Scientist: The target is a CUB domain of the Drosophila melanogaster cubilin homolog: CGGVYTAKEGTISESSTANTEPGGVSCEYEIHLAVGEQVVIQFARLELDPLDCLEVLDITDEGGSILQEKICGSDASRLNPPTFTSEFNRLKIKFYARAGSFQLNYRMA

The starting minibinder is: NNFSAAQMEEIRFLFQAIDRLQRRLREAQRQRQQGQGQAAEEERRINLFLGVAFRRLIEIFREVAQQ

The predicted pose of the binder on its target:
């Protein structure tokens, strides 16, 4: 799981049926568009068990990141459908799940 | 010394981000004055982004000045 995405638009998904680790999985996804292009993501599906979490982060120019939002457990229903926009041209998604799943679509703004 | 096309695009992008962030900062400051509990954390996060943007601008201008 995980990866770096550089196309101007696309879909990122993770299925709970692919999770075989006893403690769950930790997957990282980076969307890296060209300078001048902000990233917009929209979740088509976000299903989290009580111990699952997903984080959306802005990546900065020093290898660091700044958290936009952390969604855990049943919190996903409060943001339906959740949409996030990066401050710059790079956005990271961290997915910590034993049984959760998600699907998001992204595009440049 | 001249900015490259790529540098000009990045400068434009950074000024747009700074403008957006400064508008959000003023709103967060107004909400904090109105007692909104989460506004202080939003201000802190916005200032981190502004720092990143300004630092990158300074780096670009310094690179051109050294050519």
């Amino acid at each position: 799981c995980g990866g770096v995405y550089t196309a101007k638009e696309g879909t990122i998904s993770e299925s709970s049926t692919a999770n075989t680790e006893p403690g769950g999985v930790s997957c990282e996804y980076e969307i890296h568009l060209a300078v001048g292009e902000q990233v917009v993501i929209q979740f088509a599906r976000l299903e989290l068990d009580p111990l699952d979490c997903l984080e959306v982060l802005d990546i900065t120019d020093e290898g660091g990141s700044i958290l936009q939002e952390k969604i855990c457990g049943s919190d996903a229903s409060r943001l339906n459908p959740p949409t996030f926009t990066s401050e710059f041209n790079r956005l990271k998604i961290k997915f910590y799940a034993r049984a959760g799943s998600f699907q998001l679509n992204y595009r440049m703004a | 010394n001249n900015f490259s096309a790529a540098q000009m695009e990045e400068i434009r992008f950074l000024f747009q981000a700074i403008d957006r962030l400064q508008r959000r900062l003023r709103e967060a400051q107004r909400q904090r004055q109105q007692g909104q509990g989460q506004a202080a954390e939003e201000e802190r996060r916005i200032n981190l982004f502004l720092g990143v943007a300004f630092r990158r601008l300074i780096e670009i201008f310094r690179e051109v000045a050294q050519q």

Colleague: Every structure and binding outcome here is a prediction from a modelled interface, not a measurement.

Scientist: The first trial is F13R. What does the binder's Phe13 touch, and how does arginine fare there?

Colleague: Phe13, on helix 1, rests against the target's Val35, Gly36, Gln38, Phe88 and Asn89. With arginine, predicted affinity falls sharply, and no reliable binding pose emerges. This partly nonpolar patch probably suits an aromatic ring much better than a charge that needs water around it.

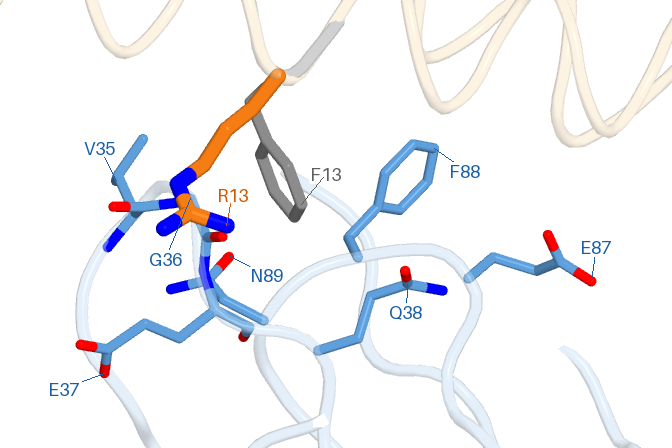
F13R overlaid on the parent's pose, with the old side chain gray, the new one orange, and target residues including Val35, Gln38 and Phe88 blue. Throughout, dashed lines are the polar contacts of just the one model drawn; the text counts only contacts that most of the models share.

Scientist: What about L48D/F49G, on helix 2?

Colleague: The binder's Leu48 only grazes target Ile66, while its Phe49 lies against target Asp58, Ile66, Glu87 and Phe88. Predicted affinity falls far below the parent's, leaving the binder's placement uncertain. Losing the ring and adding a carboxylate near an acidic surface could both contribute.

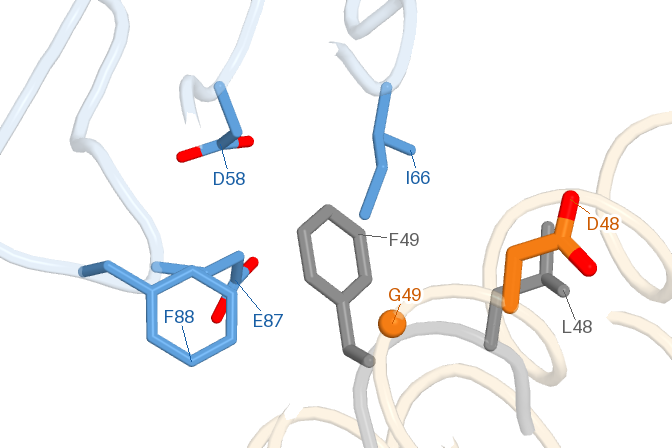
L48D/F49G beside target Asp58, Ile66, Glu87 and Phe88.

Scientist: How does E9Y/F49Y compare with the parent?

Colleague: It replaces that same Phe49 along with Glu9, a helix 1 residue that brushes target Val35 and Gly36. Predicted affinity falls. Tyr9 leans on target Gly36, and Tyr49 hydrogen-bonds to target Asp58 while keeping Ile66 and Glu87 but losing Phe88. Binder Leu21 gains target Glu87, whereas binder Phe13 and Ala53 lose target Asn89 and Phe88, respectively. Looser packing around Phe88 may outweigh the gains, though neither replacement is tested alone.

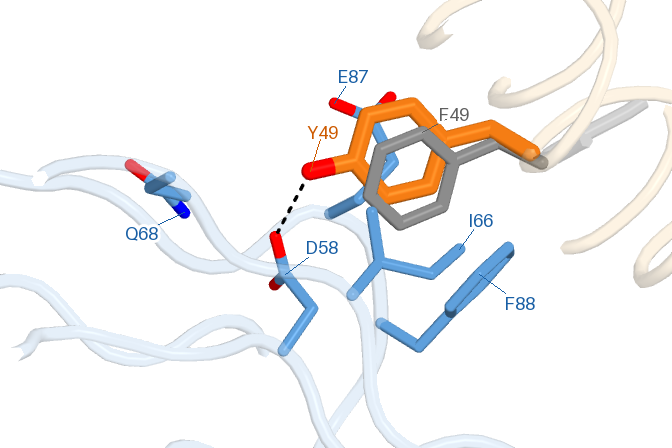
F49Y among target Asp58, Ile66, Gln68, Glu87 and Phe88.

Scientist: And E10Y, where the binder's Glu10 sits against target Val35?

Colleague: That helix 1 replacement brings a large fall in predicted affinity. Tyr10 still meets Val35, and binder Arg56 reaches target Asp61, but Phe13 again loses target Asn89 and Ala53 loses target Phe88. The bulkier residue may disturb nearby packing, although these modest changes hardly explain so large a fall.

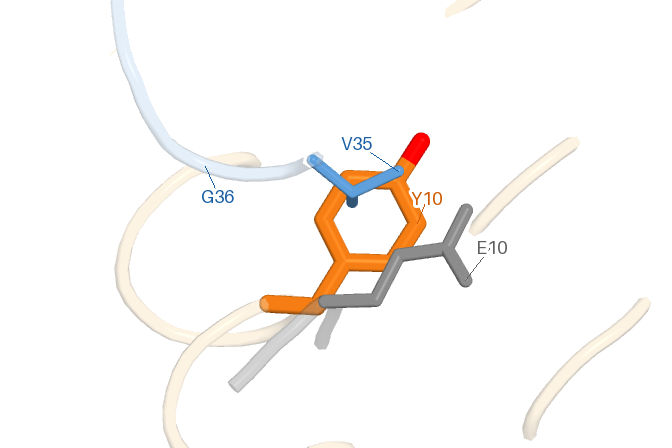
E10Y next to target Val35 and Gly36.

Scientist: Next is R24K, on helix 1. What does Arg24 do?

Colleague: It forms a salt bridge with target Glu87. Predicted affinity rises with lysine, and this design becomes the parent. Lys24 keeps the bridge, and binder Leu21 now settles against Glu87 too. Perhaps the smaller charged group lets the helix fit more closely.

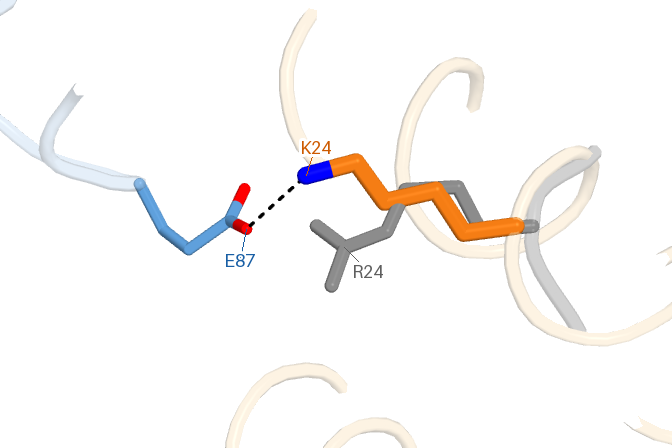
R24K with target Glu87.

Scientist: From that parent, what does F13Y/K24R do?

Colleague: It adds a hydroxyl to the ring lying between target Val35 and Phe88, and restores arginine where Lys24 pairs with target Glu87. Predicted affinity falls steeply, with no dependable pose. Since Arg24 is compatible with the starting pose, I suspect the hydroxyl is hard to accommodate, but the reversal may share the cost.

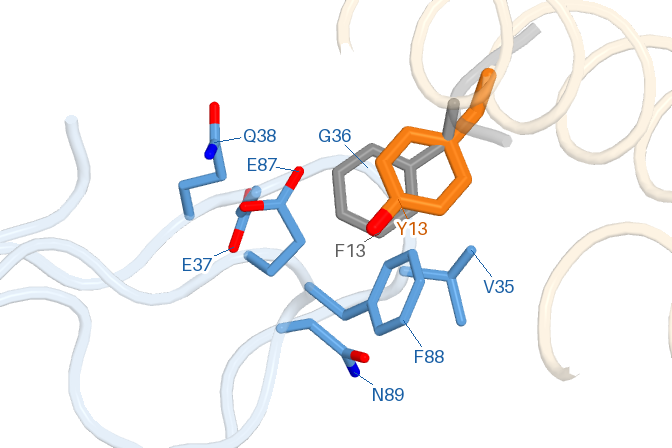
F13Y amid target residues including Val35, Gln38, Phe88 and Asn89.

Scientist: What happens with L21N/V52W?

Colleague: Binder Leu21 contacts target Glu87, and Val52, on helix 2, fits against target Thr60 and Phe88. The pair makes predicted affinity fall a long way, and the complex is no longer well defined. Tryptophan may be too large for the valine's space, while asparagine offers less nonpolar surface than leucine.

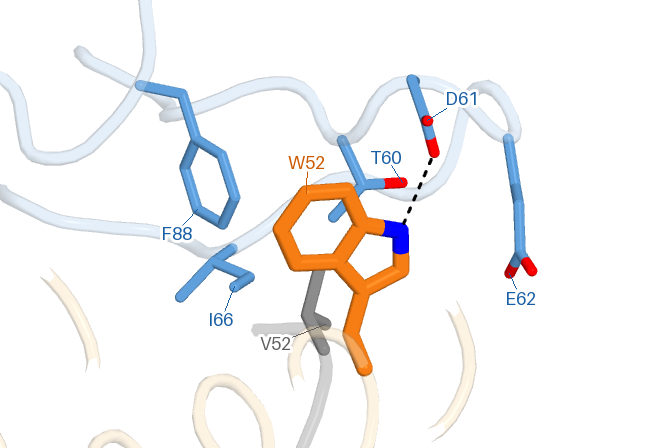
V52W near target Thr60, Asp61, Glu62, Ile66 and Phe88.

Scientist: And R20W/L48Q/F49D, which spans both helices?

Colleague: Arg20, on helix 1, holds target Glu87 through a salt bridge and a hydrogen bond to its backbone. Binder Leu48 skims target Ile66, and Phe49 covers the patch between target Asp58 and Phe88. Predicted affinity falls heavily, and no trustworthy pose remains. Removing a positive charge and placing aspartate among the target's acids are both plausible causes.

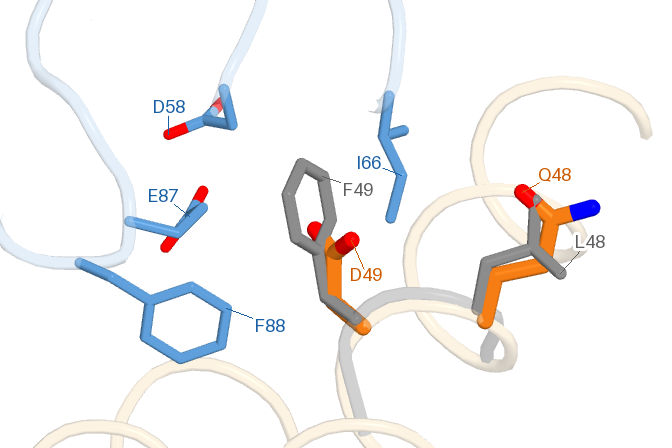
L48Q/F49D superimposed on the parent's pose, with target Asp58, Ile66, Glu87 and Phe88.

Scientist: R20H changes only that arginine, with its double hold on target Glu87. What is the result?

Colleague: Predicted affinity falls markedly, and the binder cannot be placed with confidence. Histidine is shorter and mostly neutral, so it probably cannot reproduce both the salt bridge and the backbone hydrogen bond.

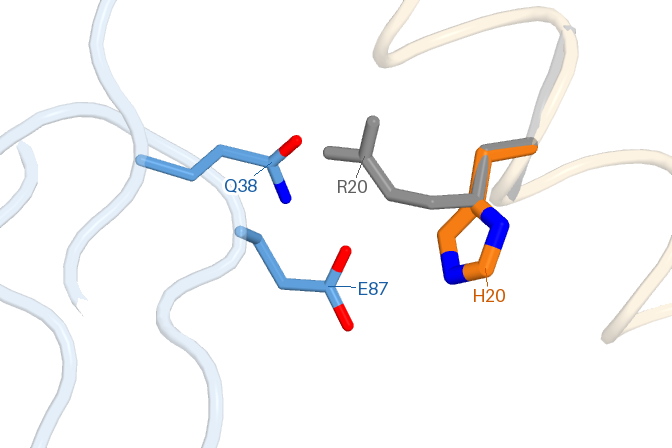
R20H laid over the parent's pose near target Gln38 and Glu87.

Scientist: How about R45P/L48K/F49D, all on helix 2?

Colleague: Arg45, Phe49 and, faintly, Leu48 all touch target Ile66, with Phe49 also reaching target Asp58, Glu87 and Phe88. There is a large fall in predicted affinity and no settled pose. Proline could distort the helix, and aspartate could repel the target's acids, but their effects cannot be separated from the lysine's.

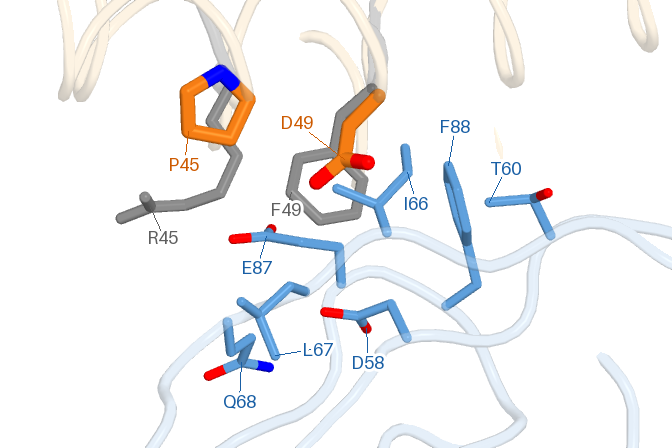
R45P/F49D on the parent's pose, with target residues including Asp58, Ile66, Leu67 and Phe88.

Scientist: What does R20E do at the arginine paired with target Glu87?

Colleague: Predicted affinity falls sharply here, without a credible pose to inspect. Glutamate would put two negative charges together. Taken with the histidine result, this suggests that the position needs arginine's reach and positive charge.

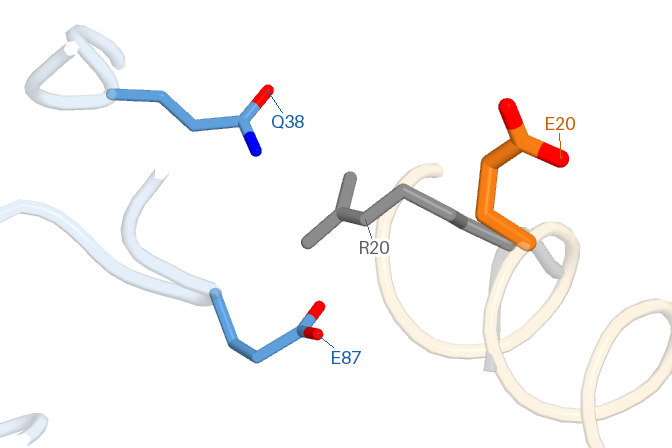
R20E overlaid on the parent's pose beside target Gln38 and Glu87.

Scientist: And L21R/R45N?

Colleague: In the parent, Leu21 rests on target Glu87 and Arg45 on target Ile66. Replacing both makes predicted affinity fall greatly, and the arrangement becomes uncertain. Arginine might crowd position 21 despite its complementary charge, or asparagine might be too short to cover Ile66.

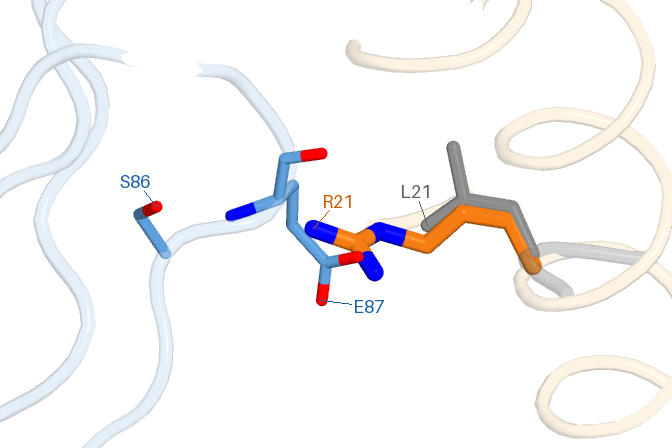
L21R placed on the parent's pose, with target Ser86 and Glu87.

Scientist: What comes of Q22E/R45K/F49H?

Colleague: Gln22, on helix 1, has no lasting target contact. Arg45 touches target Ile66, and Phe49 meets target Asp58, Ile66, Glu87 and Phe88. Predicted affinity rises, so all three replacements enter the parent. Glu22 stays out of contact, while Lys45 keeps Ile66 and hydrogen-bonds to the backbone of target Leu67. His49 gives up Phe88, retains the other three neighbours and hydrogen-bonds to Asp58. Binder Leu48 also closes onto Ile66.

A compact polar ring and an added backbone bond plausibly suit this surface. Still, Tyr49 makes similar contacts in a trial where predicted affinity falls, so the Asp58 bond is no guarantee, and no single replacement earns the credit.

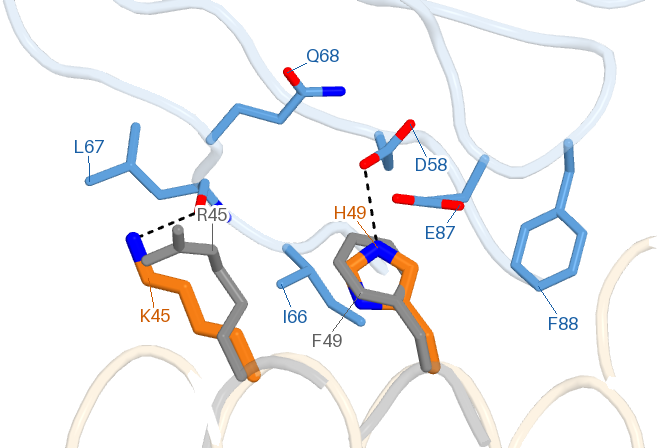
R45K/F49H with target Asp58, Ile66, Leu67, Gln68, Glu87 and Phe88.

Scientist: Next comes I58R/E59R, further along helix 2. Does either old residue touch the target?

Colleague: Neither does so consistently. Predicted affinity falls far below the new parent's, and no reliable pose is found. The contacts do not explain this, though an effect on the binder's own fold or charge balance is possible.

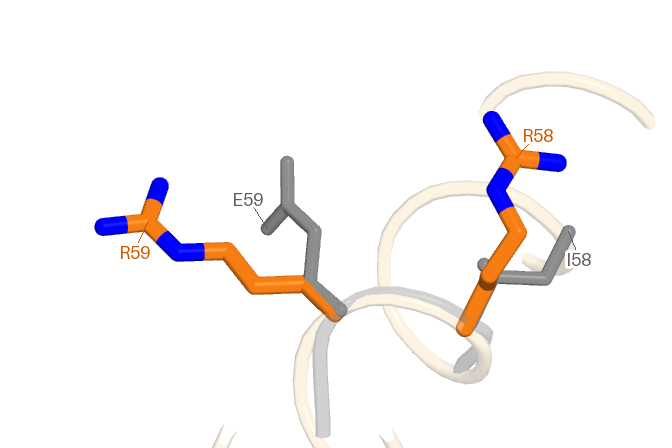
I58R/E59R on the parent's pose, with no target residue near enough to draw.

Scientist: What about F3P?

Colleague: Phe3 lies in a loop near the binder's N terminus, with no regular target partner. Predicted affinity is essentially unchanged, and the parent keeps phenylalanine. Pro3 makes no steady contact either, and a loop outside the interface probably tolerates proline's restricted backbone.

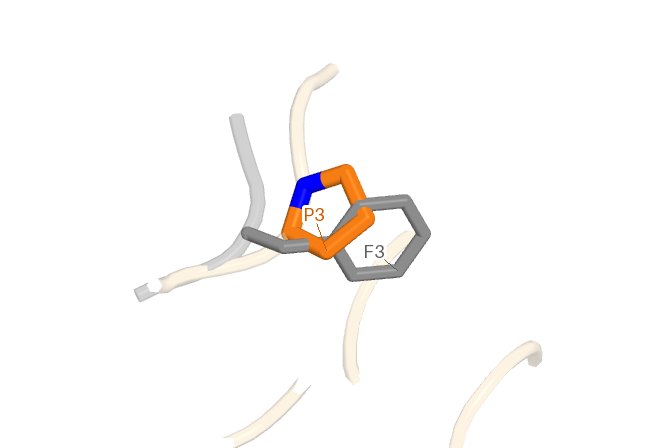
F3P, with no target residue close enough to show.

Scientist: How does E9I/F15Q fare, on helix 1?

Colleague: Glu9 lightly touches target Val35 and Gly36, while Phe15 has no persistent target contact. Predicted affinity rises, and both replacements are carried forward. Ile9 merely brushes Val35, and Gln15 remains outside the interface, so the contacts offer little explanation. Removing a negative charge near an acidic target might help, but that is conjecture.

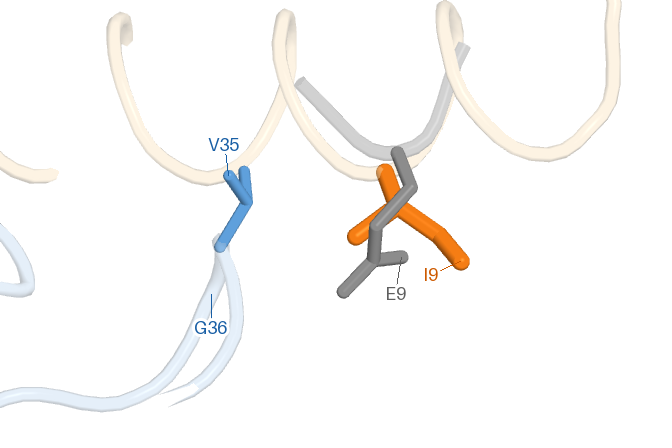
E9I beside target Val35 and Gly36.

Scientist: And K45I/H49R?

Colleague: In this parent, Lys45 lies along target Ile66 and Leu67 and hydrogen-bonds to the backbones of Leu67 and Gln68. His49 bonds to target Asp58 and contacts Ile66 and Glu87. Predicted affinity falls steeply. Arg49 makes a salt bridge to Asp58, keeps Ile66 and Glu87, and bonds to the Leu67 backbone, but Ile45 scarcely reaches Ile66, and binder Leu48 loses its packing there. The new bridge apparently cannot make up for the reduced contact along that strand.

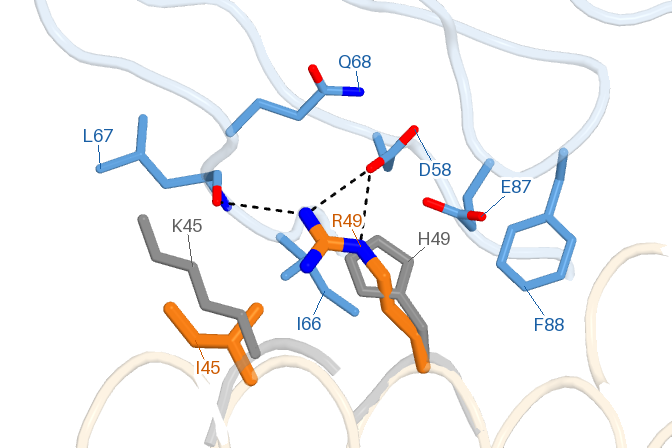
K45I/H49R among target Asp58, Ile66, Leu67, Gln68, Glu87 and Phe88.

Scientist: What does E59Q do by itself?

Colleague: The binder's Glu59 now sits near target Asp61, another negative charge. With glutamine, predicted affinity falls a long way and the pose becomes doubtful. Relieving repulsion should help, so the target contacts do not account for this. Both trials that remove Glu59 fare badly, which may point to a role within the binder.

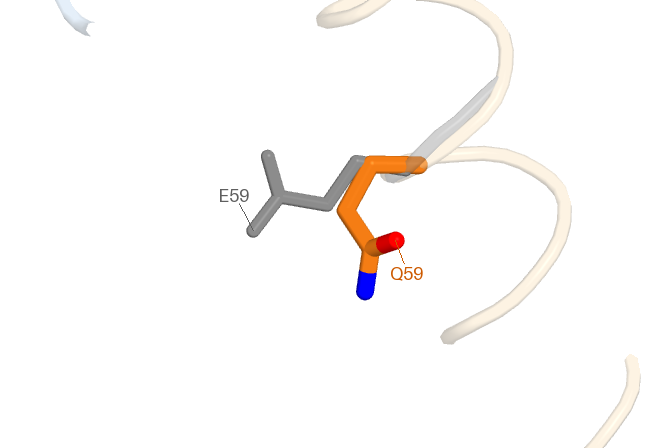
E59Q superimposed on the parent's pose, with no target residue within drawing range.

Scientist: What happens with L48V/R55N/R56Y?

Colleague: On helix 2, Leu48 contacts target Ile66, Arg55 forms a salt bridge with target Glu62, and Arg56 lies against target Asp61 and pairs with its charge. Predicted affinity falls heavily. The binder shifts, Val48 and Asn55 find no stable partners, and Tyr56 meets the target's Leu51 and Arg98 instead. Binder Lys45 also stops packing against target Leu67. Losing two salt bridges and shortening the leucine probably loosens this helix's hold, though their shares are unknown.

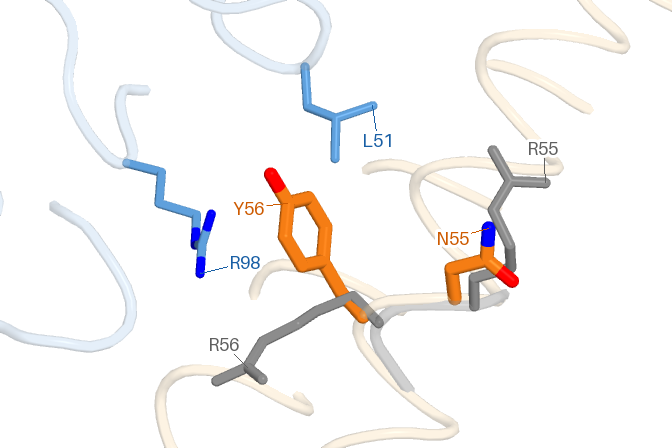
R55N/R56Y with target Leu51 and Arg98, the parent binder laid onto the new pose.

Scientist: Which design comes out best overall?

Colleague: The one carrying E9I/F15Q/Q22E/R24K/R45K/F49H. Its predicted affinity rises far above the starting design's, and its interface is modelled with confidence. Its sequence is: NNFSAAQMIEIRFLQQAIDRLERKLREAQRQRQQGQGQAAEEERKINLHLGVAFRRLIEIFREVAQQ

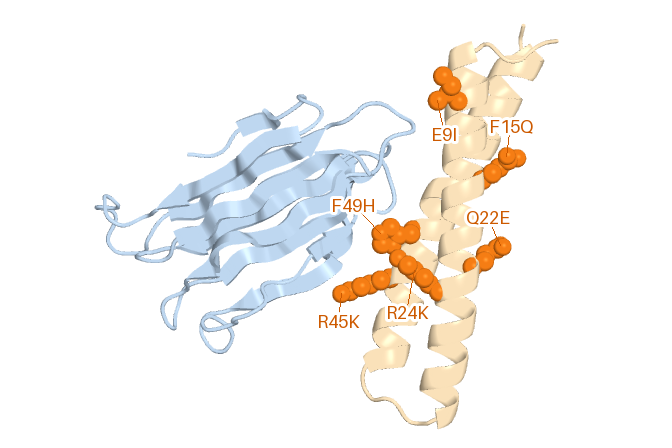
The whole final complex, with the target pale blue, the binder pale orange and side chains that differ from the start as orange spheres.

Scientist: So what does this target want from a binder?

Colleague: The predictions favor a nonpolar centre bordered by positive charges. At the centre, the binder's Phe13, Ala17, Val52 and Ala53 surround target Phe88, suggesting a plain aromatic ring at 13 and small side chains at the others. Around it, binder Arg20 and Lys24 pair with target Glu87, with Leu21 packed alongside, while binder Arg55 and Arg56 pair with target Glu62 and Asp61. The binder's Lys45, Leu48 and His49 are favored as a set, covering target Ile66 and hydrogen-bonding to the adjoining backbone and Asp58.

They also favor keeping the binder's Glu10 and Glu59, although both lie near target Asp61. The single replacements they disfavor are tyrosine at 10, arginine at 13, histidine or glutamate at 20, and glutamine at 59. Less certainly, because the evidence comes from combined replacements, they argue against tyrosine at 13, a bulky residue at 52, glycine, aspartate or arginine at 49, and giving up the positive side chains at 45, 55 and 56.